Researcher: The target is a tetratricopeptide repeat-containing protein from Candidatus Kryptonia.

Target sequence: MKNKVLFLTLLMLLFGCSRNSKLDPLKKAEDEHQKGNIKRAIEIYTEFVRANPQNPRAPEVLFKLAQIYLNELKMPTKSTEFFNKIVEDYPKSKEAMKALFMIGFIYANELNDYEKAKIYYQKFLDLYPNSELAVSAKFELENLGRKPEELVK

Starting nanobody, numbered sequentially along its chain: QVQLVESGGGLVQAGGSLRLSCAASGRTSNIFIMGWFRQAPGKERESVAAINLIKGVTHYADSVKGRFTISRDNSKNTVYLQMNSLKPEDTAVYYCAARDPLRPSPGTLYAYWGQGTQVTVSS

Modelled complex:
Amino acid sequence: MKNKVLFLTLLMLLFGCSRNSKLDPLKKAEDEHQKGNIKRAIEIYTEFVRANPQNPRAPEVLFKLAQIYLNELKMPTKSTEFFNKIVEDYPKSKEAMKALFMIGFIYANELNDYEKAKIYYQKFLDLYPNSELAVSAKFELENLGRKPEELVK
Amino acid sequence: QVQLVESGGGLVQAGGSLRLSCAASGRTSNIFIMGWFRQAPGKERESVAAINLIKGVTHYADSVKGRFTISRDNSKNTVYLQMNSLKPEDTAVYYCAARDPLRPSPGTLYAYWGQGTQVTVSS
């Protein structure tokens, strides 16, 4: 009885310390990103998701990785791979809807692959017909391939 | 949210030059495309130029090709419109706009707009 209670108490402390270490890695990655240490931020985020695929923040970290590859590294194809991992591995996450929309957007506007953009926007509308982004997805489908100067309204 | 502030407008003689600036502030992590629009009195608003902030690809309306250049300074979240060989027909209010694909914007792809800056080209 006493040894089981001590063991459970010690286990709770170890989980608490491990939880703090996981929060520290994500804060460290954000700090590295803010300092412009992009490669280091990617390394920390990537390792976090690899080691902790069941952590509830894993889809959030994948979303951050997708944004970094798009914004900082200018690698839209790689960005879609991270967004697609959210859609495939975390389909019930709050990030999944936005990730799916972003895949369609990147194919349309960054990769000029209108066939794939159509597929992903249609998939978005099939899965999220009542979402706040449904009207935007329909608009994007209707205007695929139009030049910016043709979209005055 | 994102705020866009234009500057650099004014009065210039035909054949002159102006440089417009658009500073973006706030949560800009989802801003991937920015553009310039203009609206002359009694006319519909029209696209002038756009830049893809990821690839650096630019687009121009036919009426300004060869005279106007859109560019960016990512270190300051700023987009520029260099306007050369200005004509009286370029007289308009010029608006900066930005696309955020995750902001709902029914009826337009551009989610954020500046207040506009007046450009007046006298003959």

Modeller: The structures and binding outcomes here are all computer predictions, not measurements.

Researcher: The binder's Ile54, in CDR2, rests against target Leu70, Lys74 and Glu110. Is Ile54 to Trp likely to harm binding?

Modeller: Yes, likely harmful. Trp gains target Asn71 and Phe105 but leaves Lys74, and the pose shifts, pulling binder Phe32 off target Leu70, Asn71 and Met102. The large ring probably competes with Phe32 for space. The starting design remains the parent.

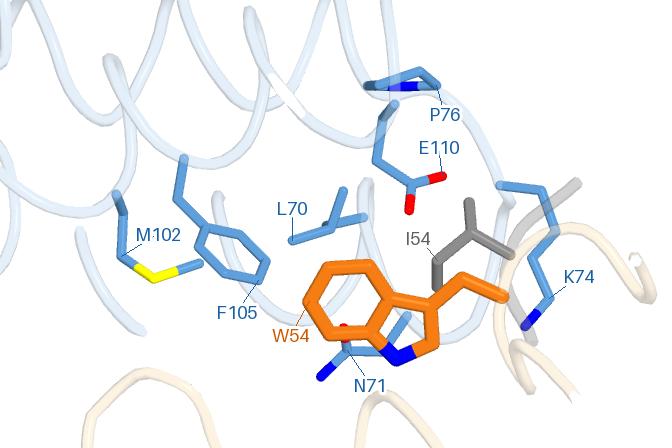
Ile54 to Trp, with the old side chain gray, the new one orange, and target residues including Leu70, Lys74 and Phe105 blue. Throughout, dashed lines are the polar contacts of just the one model drawn; the text goes by what most predictions agree on, which may be fewer bonds.

Researcher: In CDR2, Asn52 hydrogen-bonds to the target's Glu110 and Asn109 backbone. In CDR3, Leu109 touches target Phe139, Glu140 and Leu151. How does Asn52 to Ser with Leu109 to Phe look?

Modeller: Poor; predicted binding deteriorates. Ser keeps only the Glu110 bond, Phe loses Glu140, and binder Arg99 no longer bonds to target Asn109. A thinner polar network may be the cause, though either edit could be responsible.

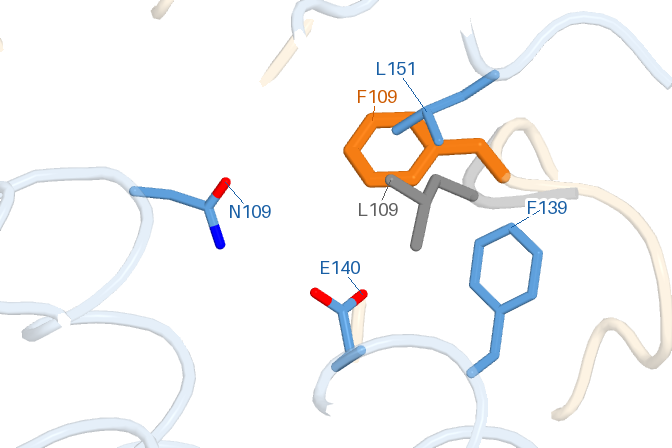
Leu109 to Phe beside target Phe139, Glu140 and Leu151.

Researcher: CDR3's Arg99 bonds to target Asn109 and forms a salt bridge with Glu140, while binder Leu102 contacts target Lys98, Phe101 and Met102. With Arg99 to His and Leu102 to Ile, should we expect improvement?

Modeller: No, expect a steep decline. No reliable pose emerges, so contacts cannot explain it. Histidine, shorter and mostly uncharged, would plausibly fail to keep the salt bridge.

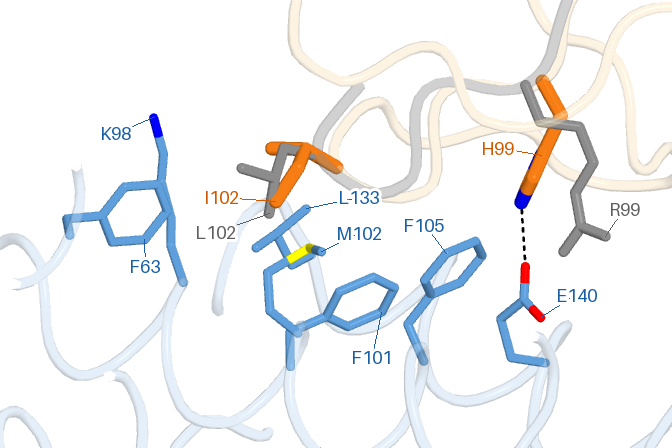
Arg99 to His and Leu102 to Ile near target Phe101, Met102 and Glu140.

Researcher: In CDR1, Ser29 bonds through its backbone to target Asn71, and Ile33 touches target Asn109. CDR3's Ser105 grazes target Ser136. Are Ser29 to Asn, Ile33 to Asp and Ser105 to Thr likely to be harmful?

Modeller: No, likely neutral, and the parent stays. Asn and Thr reproduce the old contacts, while Asp sits near the like charge of target Glu110. Elsewhere, gains and losses may cancel: binder Arg99 meets target Phe105, for instance, while binder Pro101 leaves target Phe101.

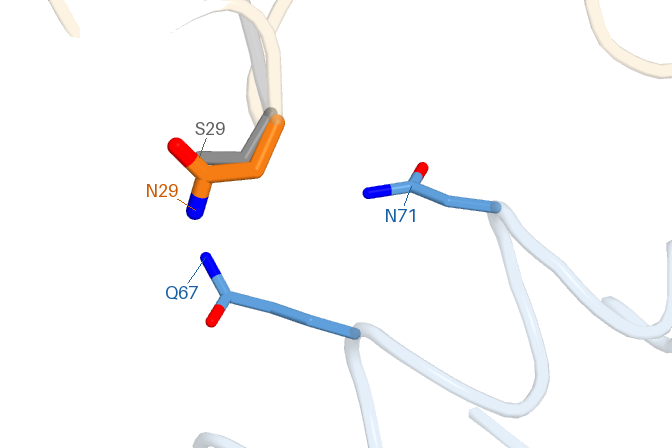
Ser29 to Asn beside target Gln67 and Asn71.

Researcher: How does Ser29 to Asn look when paired with Leu109 to Pro? The serine has that bond to target Asn71, and the leucine lies against target Phe139, Glu140 and Leu151.

Modeller: Promising: predicted binding improves, and this becomes the parent. Asn keeps the backbone bond, and Pro keeps Phe139 and Leu151 while giving up Glu140. The contacts show no obvious gain. Proline may stiffen CDR3 in a useful shape, but neither edit is isolated.

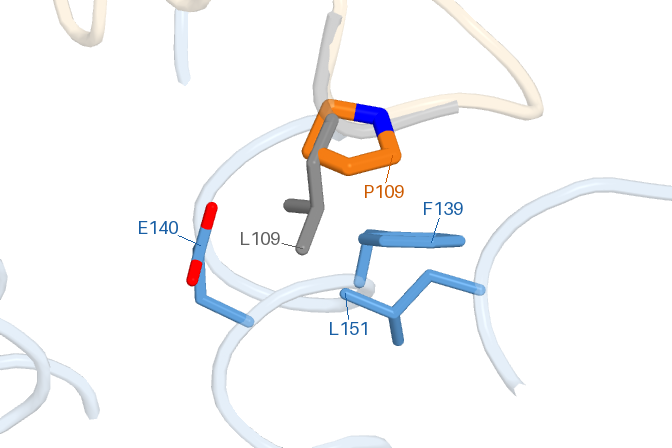
Leu109 to Pro with target Phe139, Glu140 and Leu151.

Researcher: In CDR2, Leu53 brushes target Lys74, and Ile54 contacts target Leu70, Lys74 and Glu110. If we introduce Leu53 to Arg and Ile54 to Leu, should the binder improve?

Modeller: No, expect a decline. Arg finds no lasting partner, and Leu54 loses Glu110. A positive charge may be unwelcome near Lys74, or isoleucine's branching may fit this spot better.

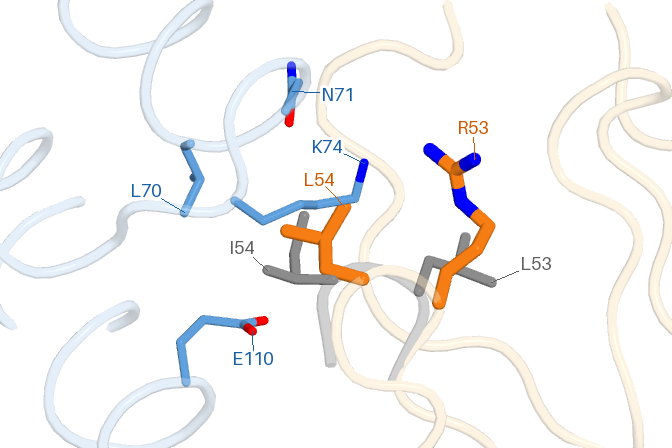
Leu53 to Arg and Ile54 to Leu near target Leu70, Lys74 and Glu110.

Researcher: CDR1's Phe32 nestles among target Leu70, Asn71, Met102 and Phe105. Binder Asn52 bonds to target Asn109 and Glu110, and binder Pro109 touches target Phe139 and Leu151. Are Phe32 to Asp, Asn52 to Tyr and Pro109 to Leu likely to hurt?

Modeller: Yes, likely very harmful. Asp retains only Phe105 and lies near the negative Glu110. Tyr and Leu both trade the old partners for target Pro148. Putting a charge on a largely hydrophobic patch is probably costly, as is losing the hydrogen bonds.

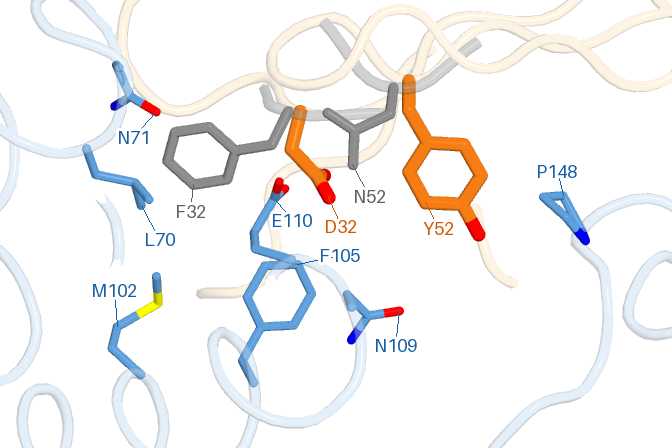
Phe32 to Asp and Asn52 to Tyr with target Phe105, Glu110 and Pro148.

Researcher: How do Asn29 to Ser, Ile54 to Arg and Leu102 to Phe look? Asn29's backbone bonds to target Asn71, Ile54 meets target Leu70, Lys74 and Glu110, and Leu102 sits among target Phe63, Lys98, Phe101 and Met102.

Modeller: Very poor; computed binding falls sharply, and the binder's placement is too uncertain to read contacts. Arg might be repelled by Lys74, and Phe might overfill the leucine's site.

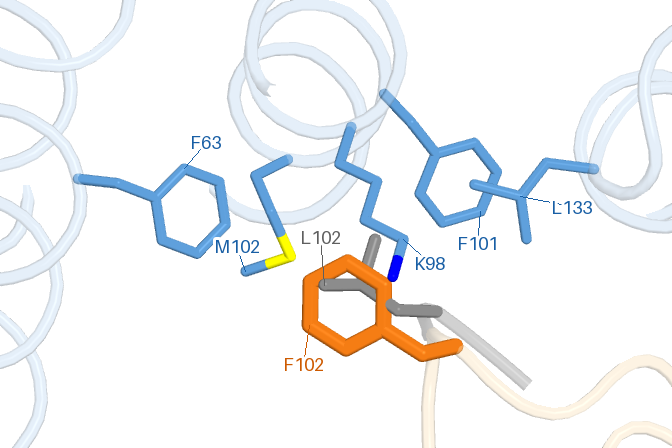
Leu102 to Phe among target Phe63, Lys98, Phe101 and Met102.

Researcher: Ile54 still lies on target Leu70, Lys74 and Glu110, and binder Ser105 just reaches target Ser136. Should we expect improvement from Ile54 to Phe with Ser105 to Gly?

Modeller: No, expect a large decline. Phe holds only Lys74, and Gly has no stable contact. Binder Asn30 loses its bond to target Gln67, and CDR3's packing rearranges. The ring may fit badly, and glycine may loosen the loop.

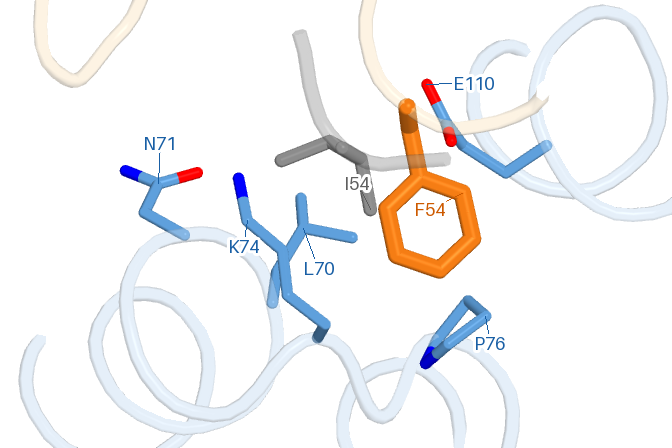
Ile54 to Phe near target Leu70, Lys74 and Glu110.

Researcher: Binder Phe32 contacts target Leu70, Asn71, Met102 and Phe105, binder Arg99 engages target Asn109 and Glu140, and Ser105 skims target Ser136. Are Phe32 to Leu, Arg99 to Asn and Ser105 to Thr likely to be harmful?

Modeller: Yes, likely severely so, with no dependable pose to inspect. Thr105 appears in the earlier neutral round, so suspicion falls on removing the aromatic ring and the positive charge.

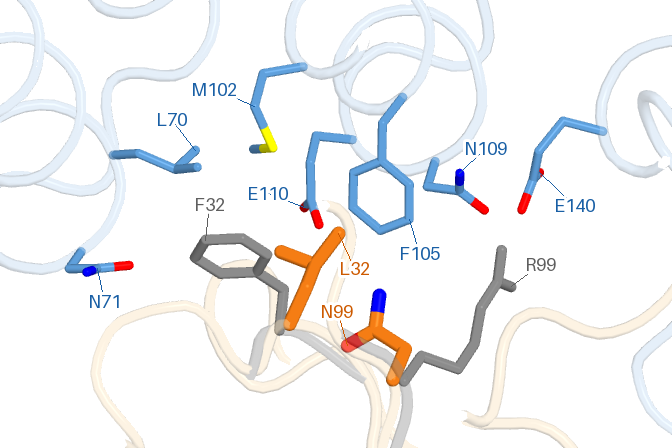
Phe32 to Leu and Arg99 to Asn, overlaid on the parent's pose, with target Met102, Phe105 and Glu140.

Researcher: In CDR1, Asn29's backbone bonds to target Asn71, and Asn30 bonds to target Gln67. CDR2's Lys55 lies along target Glu110 and bonds to its backbone. How do Asn29 to Ile, Asn30 to Tyr and Lys55 to Asp look?

Modeller: Very poor; modelled binding deteriorates greatly. Both CDR1 bonds survive, but Asp replaces lysine's contacts with a negative charge beside Glu110. Repulsion is the likeliest explanation, although that edit is not isolated.

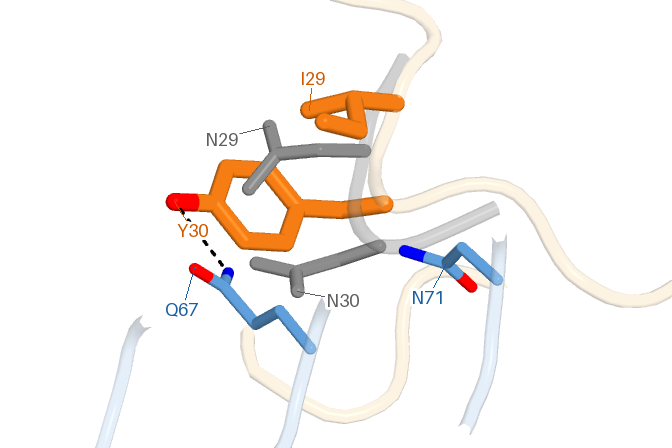
Asn29 to Ile and Asn30 to Tyr beside target Gln67 and Asn71.

Researcher: CDR3's Thr108 makes only glancing contact with target Phe139. If we introduce Thr108 to Gln, should the binder improve?

Modeller: Yes, improvement is expected, and Gln108 joins the parent. It settles against target Val152, as does the binder's framework Trp113. The longer side chain seems to extend the interface onto the target's C-terminal tail.

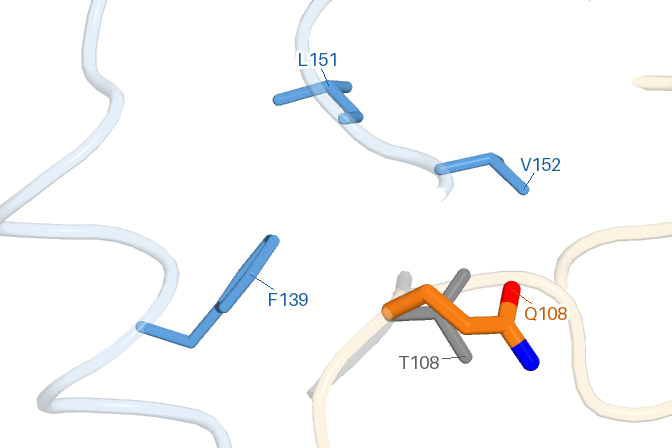
Thr108 to Gln with target Phe139, Leu151 and Val152.

Researcher: Binder Phe32 now touches target Leu70, Met102 and Phe105, and CDR3's Tyr110 touches target Val152. Is Phe32 to Tyr with Tyr110 to Phe likely to harm binding?

Modeller: Yes, likely very harmful. Tyr32 leaves Leu70 and Met102, meeting target Asn109 and hydrogen-bonding to Glu140. Phe110 keeps Val152, but binder Gln108 and Trp113 lose it. The new hydroxyl may draw the ring out of its hydrophobic seat.

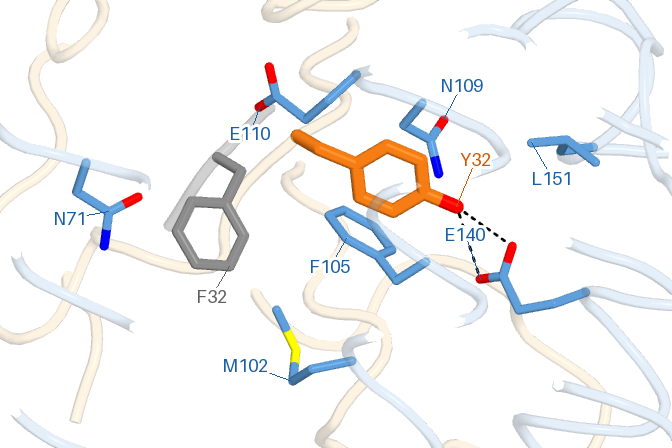
Phe32 to Tyr with target Phe105, Asn109 and Glu140.

Researcher: From the same parent, how do Phe32 to Tyr and Tyr110 to Phe look together with Ile33 to Asp? The aromatic residues start with the same contacts, and Ile33 leans on target Asn109.

Modeller: Promising: predicted binding improves, and all three edits carry forward. Tyr32 sits among target Leu70, Met102 and Phe105 and hydrogen-bonds to Asn71. Phe110 spreads across target Pro148, Glu149 and Val152, while Asp33 only brushes target Phe105 and Pro148.

Asp33 alone separates this round from the previous one, so it accounts for the reversal. Its effect is probably indirect, perhaps letting the neighbouring tyrosine settle. That would fit the lack of gain when Asp33 appears beside Phe32 in the neutral round.

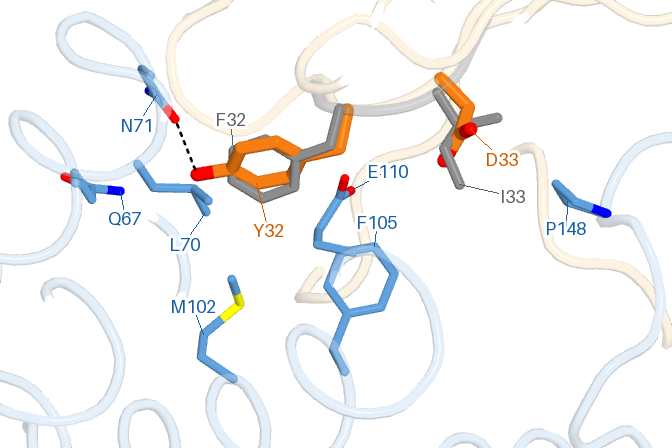
Phe32 to Tyr and Ile33 to Asp with target Leu70, Asn71, Phe105 and Pro148.

Researcher: Binder Asn30 bonds to target Gln67, Ile54 contacts target Leu70, Lys74 and Glu110, and Gln108 touches target Val152. Should we expect improvement from Asn30 to Ser, Ile54 to Tyr and Gln108 to Phe?

Modeller: No, expect a steep decline. Without a trustworthy pose the cause is open, but Ser may be too short to reach Gln67, and Tyr54 may crowd its site as Trp seems to.

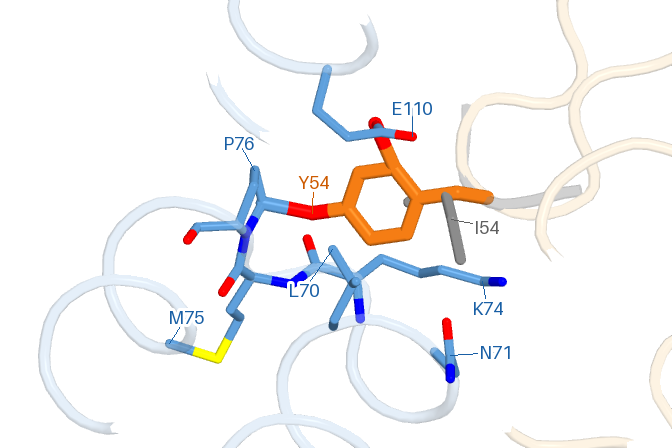
Ile54 to Tyr near target Leu70, Lys74 and Glu110.

Researcher: In CDR3, Pro101 rests on target Met102 and Phe105, Pro109 on target Phe139, Pro148 and Leu151, and Phe110 on target Pro148, Glu149 and Val152. Are Pro101 to Met, Pro109 to Glu and Phe110 to Ile likely to hurt?

Modeller: Yes, likely by a wide margin, and no clear binding arrangement is predicted. Removing both prolines could make the loop floppier, and Glu would bring a charge to a nonpolar surface.

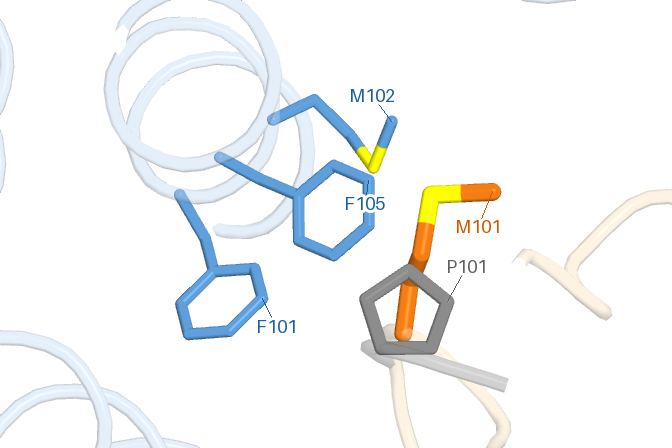
Pro101 to Met with target Phe101, Met102 and Phe105.

Researcher: How do Ile54 to Leu, Arg99 to Met and Pro101 to Ile look? Ile54 meets target Leu70, Lys74 and Glu110, and Pro101 meets target Met102 and Phe105. Arg99 lies against target Phe105 and Pro148 while bonding to Asn109 and Glu140.

Modeller: Very poor; predicted binding drops heavily, and the pose is unresolved. Met could mimic arginine's packing but not its salt bridge. That may matter, though the other edits could contribute.

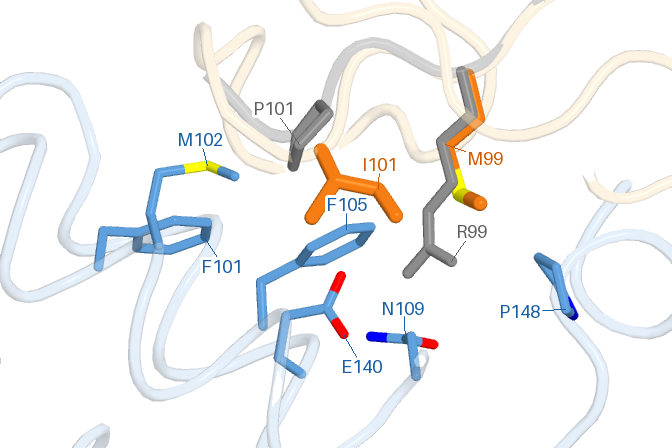
Arg99 to Met and Pro101 to Ile, overlaid on the parent's pose, with target Phe105, Asn109 and Glu140.

Researcher: Binder Asn52 bonds to target Glu110, Ile54 touches target Leu70, Lys74 and Glu110, and Leu102 touches target Lys98, Phe101 and Met102. With Asn52 to Arg, Ile54 to Phe and Leu102 to Arg, should the binder improve?

Modeller: No, expect a large decline, with no credible pose to explain it. The bulkier residues may crowd CDR2, and Arg102 would put a positive charge on a hydrophobic patch beside Lys98.

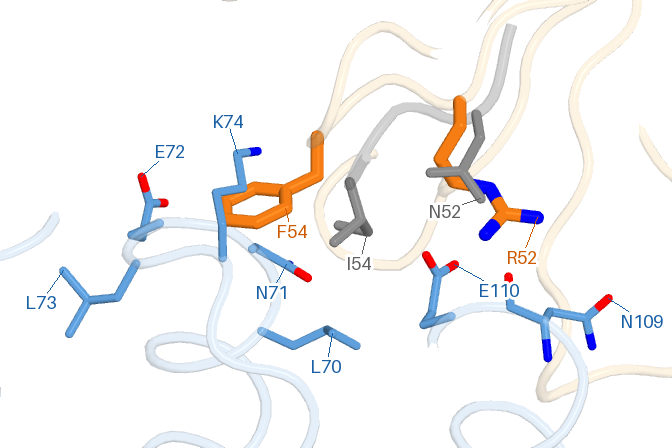
Asn52 to Arg and Ile54 to Phe, overlaid on the parent's pose, with target Leu70, Lys74 and Glu110.

Researcher: Which design comes out best overall?

Modeller: The one carrying Ser29 to Asn, Phe32 to Tyr, Ile33 to Asp, Thr108 to Gln, Leu109 to Pro and Tyr110 to Phe. It is predicted to bind far better than the start, with a confidently modelled interface.

Final sequence: QVQLVESGGGLVQAGGSLRLSCAASGRTNNIYDMGWFRQAPGKERESVAAINLIKGVTHYADSVKGRFTISRDNSKNTVYLQMNSLKPEDTAVYYCAARDPLRPSPGQPFAYWGQGTQVTVSS

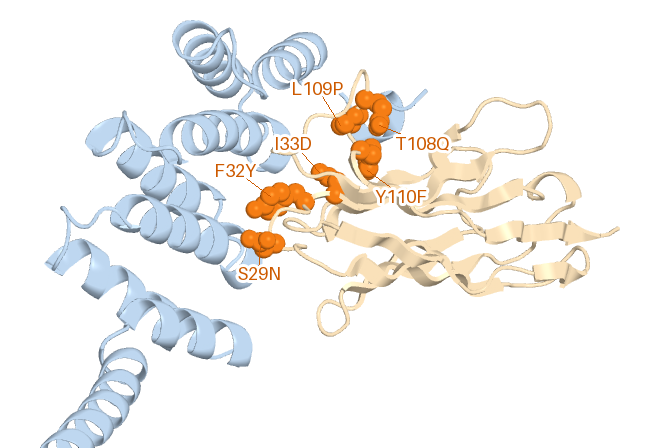
The whole final complex, with the target pale blue, the binder pale orange and side chains that differ from the start as orange spheres.

Researcher: What does this target want from a binder?

Modeller: The predictions favor an aromatic ring at binder position 32, seated against target Leu70, Met102 and Phe105. Tyr adds a bond to target Asn71, but is favored only alongside Asp33. In CDR3, they favor a long, positive Arg99 reaching target Asn109 and Glu140, with nonpolar Pro101 and Leu102 around target Met102. Binder Gln108, Pro109 and Phe110 cover the target's largely hydrophobic C-terminal surface.

They also favor a compact, branched Ile54, hydrogen bonds from Asn30 and Asn52, and Lys55 beside target Glu110. They lean against bulky residues at binder position 54, acidic ones at 32, 55 or 109, and replacing Arg99. Most of these preferences come from combined edits, so the clearest single lessons are to include Gln108, avoid Trp54, and choose positions 32 and 33 together.